# Shaping a minibinder to the surface of Cas2

The surface covered by this binder combines β-strands, their neighboring loops and a helical stretch, and it mixes hydrophobic side chains with polar and charged ones. It belongs to the bacterial CRISPR-associated endoribonuclease Cas2.

Target sequence: MSENVFMRMIVLFDLPVTTKAKMRAANQFRQFLLKDGYQMLQLSIYTRLVRGRDSMEKHHKRLVEHLPEEGAIRCISITEKQFANMEILVGEKKLQEKKVNSNQLLLF

Starting sequence of the 71-residue minibinder: QNFNFNFEGMTDEQQKKTLLIIFALFKVLAEDGGGITPEEIKEFKESGKKMPNPELRKLVEDFFKELEAQQ

Predicted starting complex, target first:
């Protein structure tokens, strides 16, 4: 990966919220993500734009250092082009499910 | 780690929005390579079978039928 290439880090998580203590831990993790520059796509999916390998490694290290004690957390890096394609697919998913026989949702 | 989403504390609408994003991510990763293994795909598929809302279970099932048909 070039140092001048923008990537999107996507953090997906599944944290327990069965007790008040677990809810606080989940909220503390969300607060960390926000303070570290992530934006929420939805309640359990956060993204951050990063530039180059050094930035990606820095934020990945911070993520590992702030993992809650319980739960599953996954971090995936994609290009901005892939992220744009992902957003288009989300917006058109409803139409694809109603368009019988259309399997070429988007060629990106 | 695995793609196991129990969706505690989410409304049905929030769960649906989450699934739509995950589906789109899977398609992008599958087409352009990298980042997701057959084991991770299997884990997500199995997690979808355990969702309490049958409408959401069907949504996951339909996604994988569509995905497999496009390959």
């Amino acid at each position: 990966m070039s140092e001048n290439v923008f990537m999107r880090m996507i953090v997906l998580f599944d944290l327990p919220v069965t007790t008040k203590a677990k809810m606080r831990a989940a909220n503390q993790f969300r607060q960390f993500l926000l303070k570290d520059g992530y934006q929420m796509l939805q309640l359990s999916i956060y993204t951050r734009l990063v530039r180059g390998r050094d930035s990606m490694e820095k934020h990945h290290k911070r993520l590992v250092e702030h993992l809650p004690e319980e739960g599953a957390i996954r971090c995936i890096s994609i290009t901005e082009k892939q992220f744009a394609n992902m957003e288009i697919l989300v917006g058109e998913k409803k139409l694809q499910e109603k368009k019988v026989n259309s399997n070429q949702l988007l060629l990106f | 780690q695995n793609f196991n989403f129990n969706f505690e504390g989410m409304t049905d609408e929030q769960q649906k929005k989450t699934l739509l994003i995950i589906f789109a991510l899977f398609k992008v990763l599958a087409e352009d390579g990298g980042g997701i293994t057959p084991e991770e795909i299997k884990e997500f598929k199995e997690s979808g079978k355990k969702m309490p809302n049958p409408e959401l279970r069907k949504l996951v099932e339909d996604f994988f039928k569509e995905l497999e048909a496009q390959q």

Every structure and outcome here is a computed prediction, and none has been tested by experiment. Each trial mutates the parent sequence, meaning the best binder so far, and is judged against it. Mutations are always in the binder.

## 1. A24F

Binder A24, in the first helix, rests against target M86 and L89. What happens if a phenyl ring replaces its methyl group?

Result: The mutation is disfavored by the calculation. F24 also reaches target Q82 and N85, but the binder shifts, and its E8, L20 and I21 lose their hold on target V17, K93 and Q42, respectively. The helix probably lies too close to the target here to accommodate a ring.

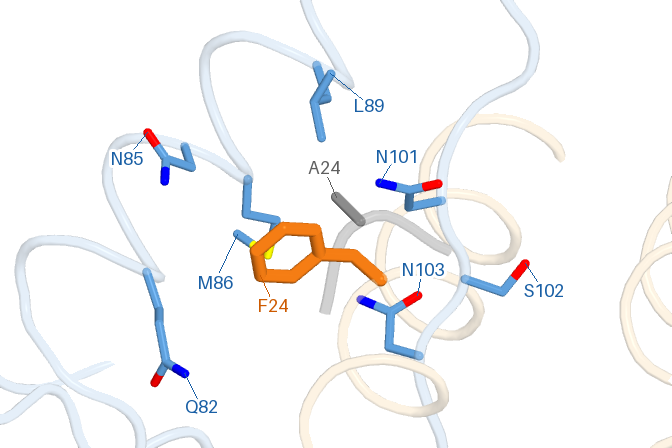
A24F near target Q82, N85, M86 and L89, with the old side chain in gray, the new one in orange and target residues in blue. Throughout, dashed lines are the polar contacts of just the one model drawn; the text goes by what most predictions agree on, which may be fewer bonds.

## 2. N6Q/E8H

In the binder's N-terminal loop, N6 makes a backbone hydrogen bond to target D14, and E8 lies against target V17. How does the loop fare with a longer amide and an imidazole?

Result: Predicted affinity rises, and this becomes the parent sequence. Q6 keeps the backbone bond, while H8 hydrogen-bonds to target D14, including through the backbone, and touches target L15 and P16. Replacing an acid with a hydrogen-bond donor beside an aspartate is a plausible explanation, although neither mutation is tested alone.

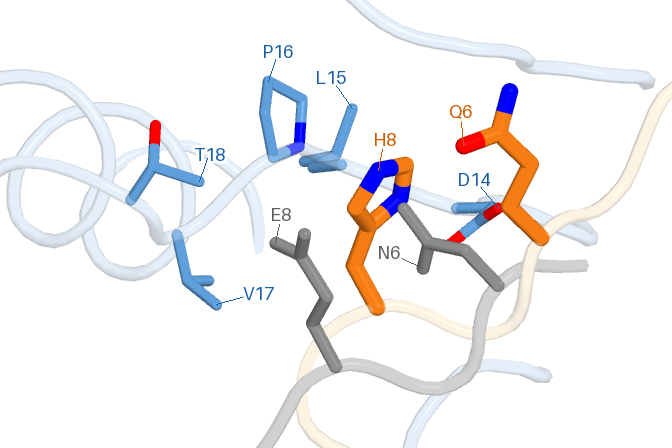
N6Q/E8H beside target D14, L15, P16 and V17.

## 3. Q1S

In the new parent sequence, binder Q1 shares a main-chain hydrogen bond with target I73. Does a shorter residue at the terminus matter?

Result: Predicted affinity is essentially unchanged, so the parent sequence stays. S1 gives up the bond and only grazes target A72, which suggests that this terminal contact contributes little.

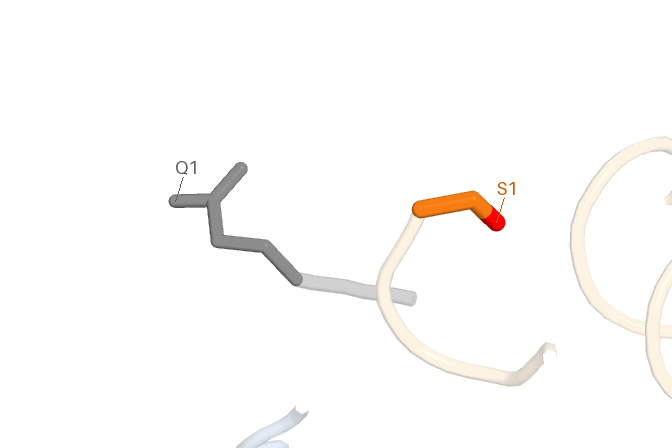
Q1S, with the old binder superimposed on the new pose and no target residue near enough to draw.

## 4. Q6R/Q14M/I36W

Binder Q6 has its backbone bond to target D14. Binder Q14, in the first helix, skims target Q42 and L43, and the binder's loop residue I36 skims target R74. What do arginine, methionine and tryptophan do here?

Result: The modelled interface deteriorates. R6 and M14 keep the old contacts and W36 gains target I76, but binder F3 loses I76, and binder F5 loses target L12 and F13. The tryptophan may displace the N-terminal phenylalanines, though its effect is not isolated.

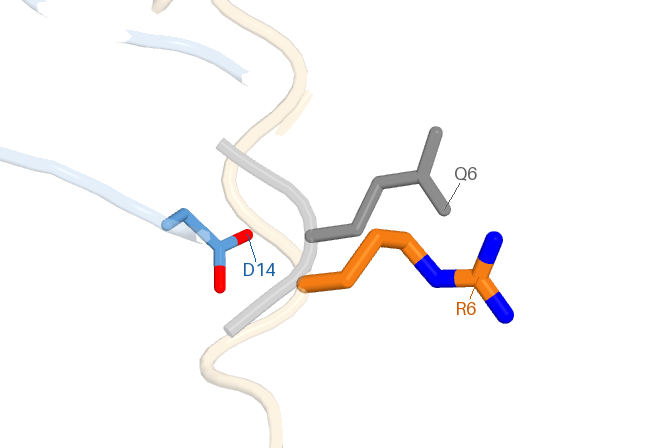
Q6R next to target D14.

## 5. G9T/T18S/L25Y

The binder's loop residue G9 lightly brushes target V17 and L43. Along the binder's first helix, T18 meets target I45, and L25 sits among target L12, I78 and M86. How does the complex respond to an added hydroxyl at both 9 and 25 and a trimmed side chain at 18?

Result: The combination is strongly disfavored, and the model cannot place the binder reliably. Tyrosine may be a poor match for the hydrophobic site that leucine fills, but the other mutations could also contribute.

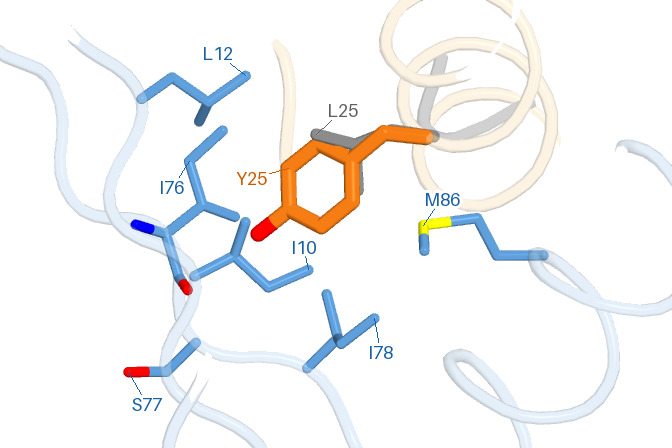
L25Y overlaid on the parent's pose, among target I10, L12, I76, I78 and M86.

## 6. M10Q/F23M

Binder M10, in the loop, leans on target S44, while F23 in the first helix has no lasting contact with Cas2. What comes of an amide at 10 and a flexible chain at 23?

Result: The calculation shows no clear preference, and neither mutation is kept. Q10 hydrogen-bonds to target S44 and touches target L43, while M23 makes no stable contact. Binder F3 loses target I76, and binder F5 and I22 lose target L12, perhaps offsetting the new bond.

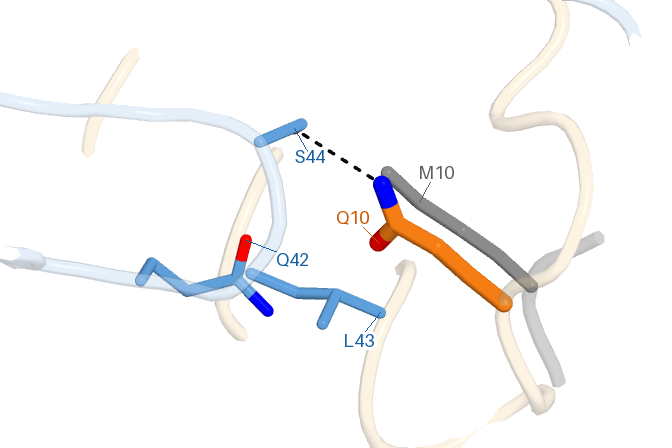
M10Q beside target Q42, L43 and S44.

## 7. F3Y/M10A/I36H

Binder F3 lies across target R74 and I76, M10 meets target S44, and I36 is at the fringe of target R74. What follows from making 3 and 36 more polar and shortening 10?

Result: These mutations are predicted to destabilize the complex. Y3 keeps only target R74, while A10 and H36 make faint contact with target L43 and R74, respectively. The binder moves, pulling its I21 off target M86 and its L25 off target L12 and I78. That lost hydrophobic packing probably matters, whichever mutation causes it.

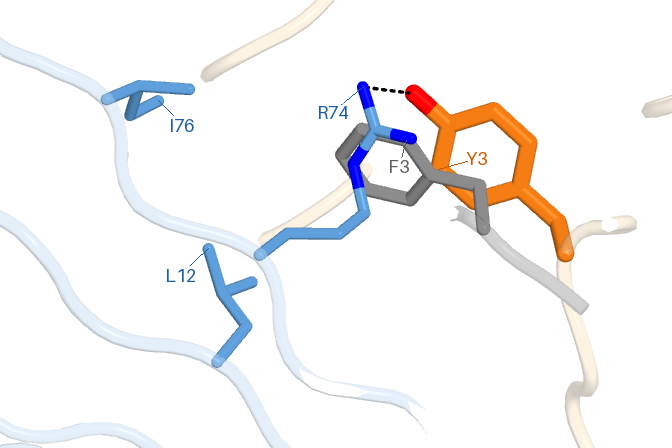
F3Y near target L12, R74 and I76.

## 8. Q1S/Q15K/T18N

Binder Q1 has its main-chain bond to target I73. In the binder's first helix, Q15 has no persistent partner on the target, and T18 touches target I45. How do serine, lysine and asparagine compare?

Result: The modelled interface improves, and all three mutations enter the parent sequence. N18 keeps target I45 and adds a hydrogen bond to the backbone of target L43. S1 only grazes target A72, K15 finds no lasting partner, and binder I21 loses target M86. Since Q1S alone is neutral, the asparagine's bond is a likely source of the gain, though K15 cannot be excluded.

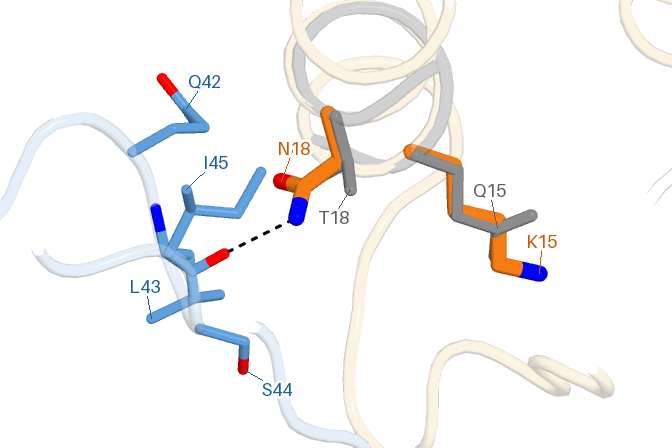
Q15K/T18N with target Q42, L43, S44 and I45.

## 9. F5Y/L25S/I36L

The binder's loop residue F5 rests on target L12 and D14, L25 occupies its site among target L12, I78 and M86, and I36 skims target R74. What is the effect of hydroxyl groups at 5 and 25, with an isomer at 36?

Result: Predicted affinity falls sharply, and no dependable binding arrangement emerges. Serine would leave much of the leucine's hydrophobic site empty, a likely cost that cannot be separated from the other changes.

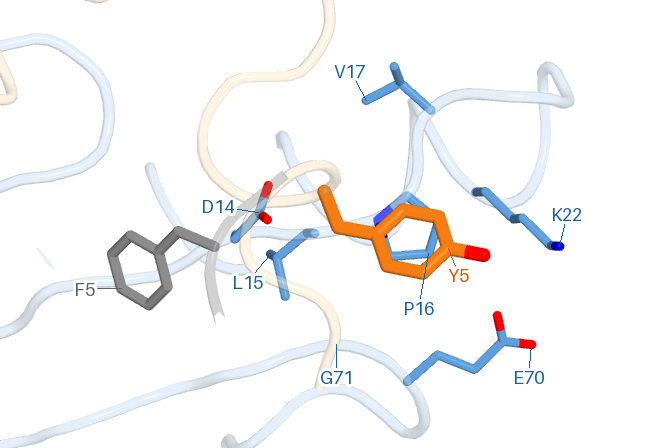
F5Y overlaid on the parent's pose, near target D14, L15, P16, V17 and E70.

## 10. Q14K/L29M

In the binder's first helix, Q14 now touches target L43, and L29 touches target I76. What do two long, unbranched side chains bring?

Result: The pair is disfavored by the calculation. K14 retains target L43, and M29 reaches both target I76 and I78. At target Q82, a backbone hydrogen bond from binder V28 appears as the bond from binder D32 is lost. These contacts do not clearly explain the decline.

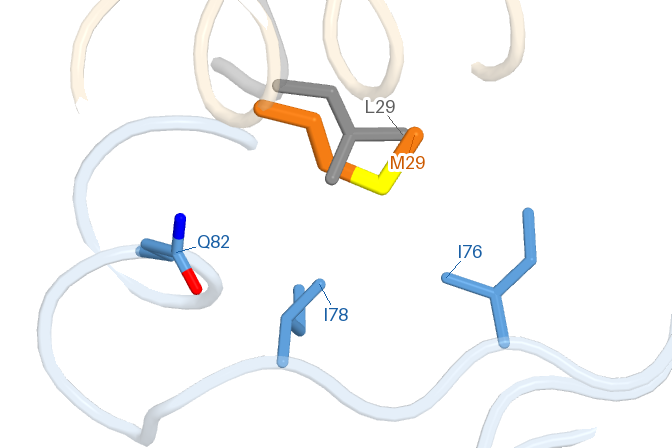
L29M near target I76, I78 and Q82.

## 11. K17I/L25Q

Binder K17, in the first helix, lies against target Q42, and L25 against target L12, I78 and M86. What if the first becomes hydrophobic and the second polar?

Result: The complex is predicted to be greatly destabilized, with the binder's position left uncertain. Burying an amide among hydrophobic side chains is usually costly, so L25Q is the likelier cause, although K17I accompanies it.

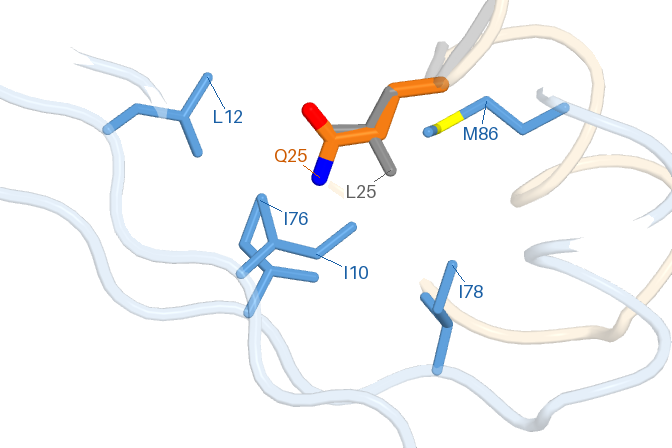
L25Q overlaid on the parent's pose, among target I10, L12, I76, I78 and M86.

## 12. M10Q

In the current parent sequence, binder M10 contacts target L43. What does glutamine do here as the only mutation?

Result: The calculation favors it, and Q10 is carried forward. It keeps target L43 and hydrogen-bonds to target S44, which binder N18 now bonds to as well. These polar links apparently outweigh the contacts lost between binder H8 and target L15 and P16, and between binder Q14 and target L43. The neutral outcome in trial 6 may reflect either F23M or the different parent sequence, which lacked N18.

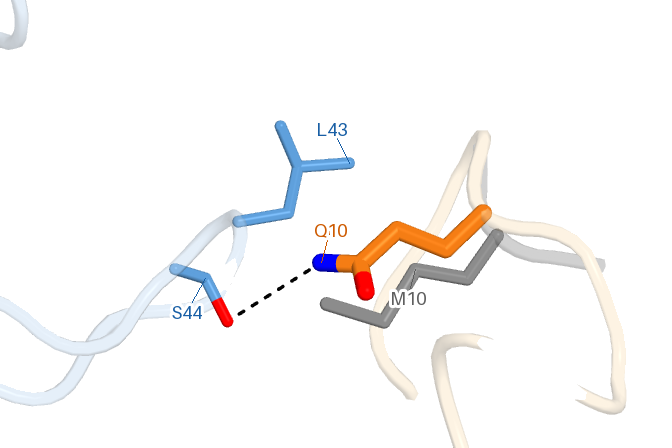
M10Q beside target L43 and S44.

## 13. I21R/L25W/D32L

Along the binder's first helix, I21 nestles against target L41, Q42 and I45, L25 meets target L12, I78 and M86, and D32 hydrogen-bonds to target Q82. How does this face behave with arginine, tryptophan and leucine?

Result: The modelled interface deteriorates severely, leaving no trustworthy placement. Each mutation has a plausible cost: a charge in a largely hydrophobic site, a bulky ring in the leucine's space, and a missing hydrogen-bonding group.

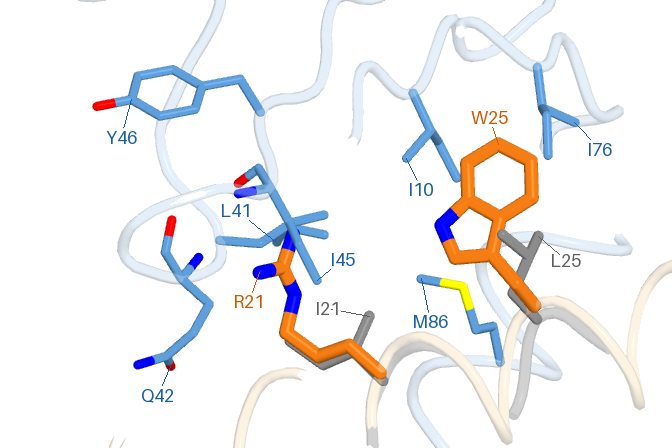
I21R/L25W overlaid on the parent's pose, with target I10, L41, Q42, I45, I76 and M86.

## 14. F7I/K17R/A24E

The binder's loop residue F7 makes a backbone hydrogen bond to target D14, K17 touches target Q42, and A24 faces target M86 and L89. What happens with a branched residue at 7, a different base at 17 and an acid at 24?

Result: Predicted affinity drops steeply, and the model settles on no convincing complex. Like phenylalanine in trial 1, glutamate may be too large for position 24, and it also brings charge to a hydrophobic patch. The other mutations may share responsibility.

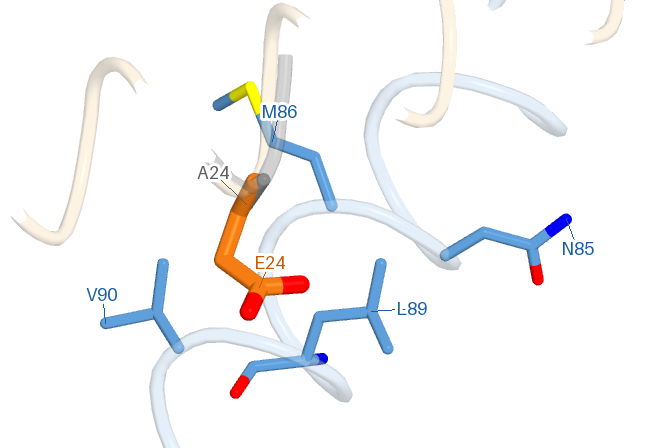
A24E overlaid on the parent's pose, near target N85, M86, L89 and V90.

## 15. S1G/F7I/L25I

Binder S1 grazes target A72, F7 bonds through the backbone to target D14, and L25 contacts target L12, I78 and M86. What comes of a terminal glycine and isoleucines at 7 and 25?

Result: The calculation strongly disfavors this variant and cannot dock it with confidence. Isoleucine branches closer to the backbone than leucine, so position 25 may depend on shape as well as hydrophobicity. However, F7I also appears in trial 14 and could be responsible.

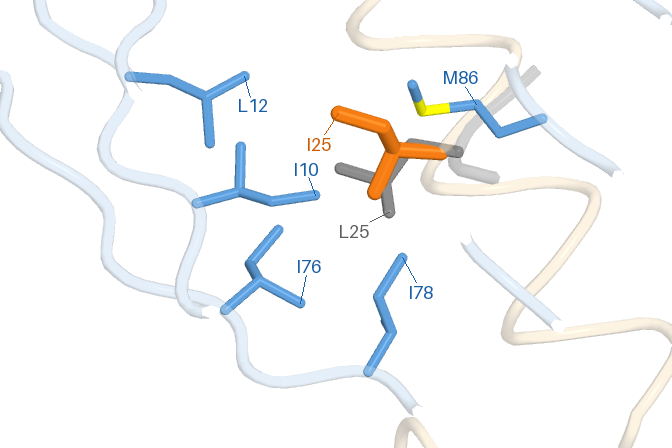
L25I among target I10, L12, I76, I78 and M86.

## 16. L25G

Binder L25 bridges L12 and I78 on the target's strands and M86 on its helix. What happens when this side chain alone is removed?

Result: Predicted affinity falls by a large margin, and the binder has no well-defined position. Here the effect belongs to position 25 alone. Glycine probably empties a hydrophobic anchor site, and it may also weaken the binder's helix.

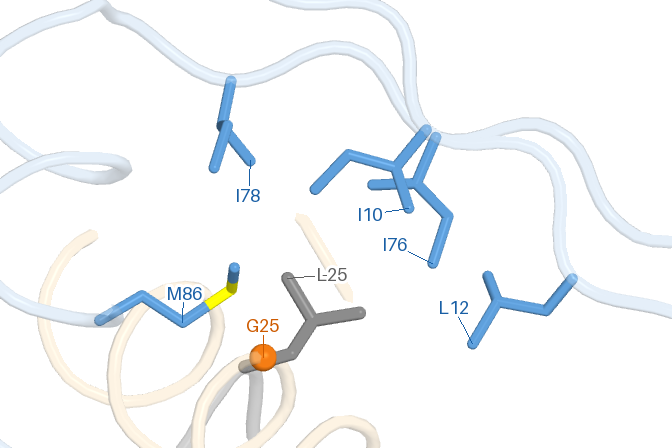
L25G overlaid on the parent's pose, among target I10, L12, I76, I78 and M86.

## 17. L29K

One helical turn beyond L25, binder L29 rests on target I76. How does lysine fare in its place?

Result: The mutation is predicted to destabilize the complex and is not kept. K29 leaves target I76 and only brushes target Q82, although binder I36 picks up a contact with I76. A branched hydrophobic side chain seems to suit this site better than a long, flexible one, which also fits L29M in trial 10.

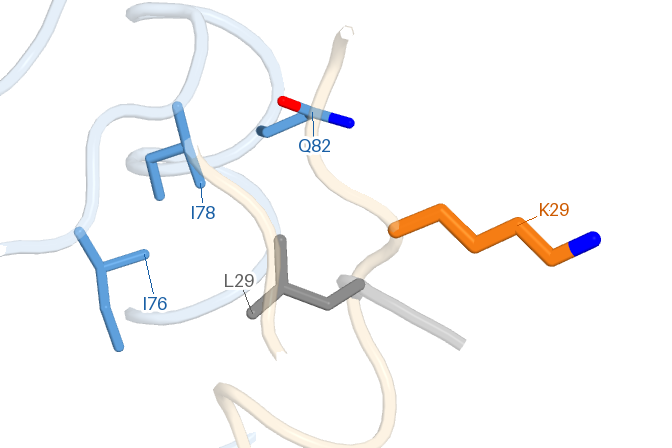
L29K near target I76, I78 and Q82.

## What the predictions favor on Cas2

The best design comes from trial 12 and carries Q1S/N6Q/E8H/M10Q/Q15K/T18N. Its interface is modelled with confidence, and its predicted affinity is far above that of the starting binder.

Final sequence: SNFNFQFHGQTDEQKKKNLLIIFALFKVLAEDGGGITPEEIKEFKESGKKMPNPELRKLVEDFFKELEAQQ

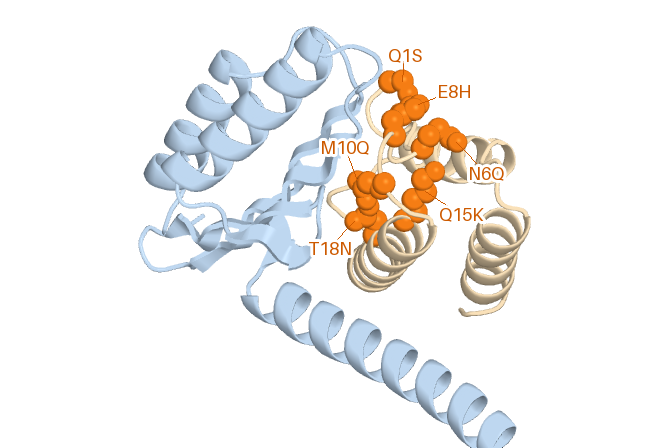
The final complex, with the target in pale blue, the binder in pale orange and side chains that differ from the start as orange spheres.

The predictions favor a hydrophobic helix face centered on binder L25, set among target L12, I78 and M86. Every variant lacking that leucine fares far worse, although only glycine is tested alone. Around it, the preferred binder has a small A24 against target M86 and L89, an aliphatic I21 against target L41 and I45, and L29 against target I76. Binder F3 and F5 extend this coverage over the target's strands.

The modelled gains come with polar side chains facing the target's loops and strand edge: binder H8 at target D14, and binder Q10 and N18 at target S44. Of these, only Q10 is shown to help by itself. Backbone bonds from binder residues 6 to 8 also hold target D14. At the rim, binder D32 hydrogen-bonds to target Q82, while binder K16 and E40 form salt bridges with target E97 and R74, though none of these is tested separately.

The calculations argue against replacing L25, enlarging A24, putting a charge at 29, or gaining a local contact at the price of shifting the hydrophobic face.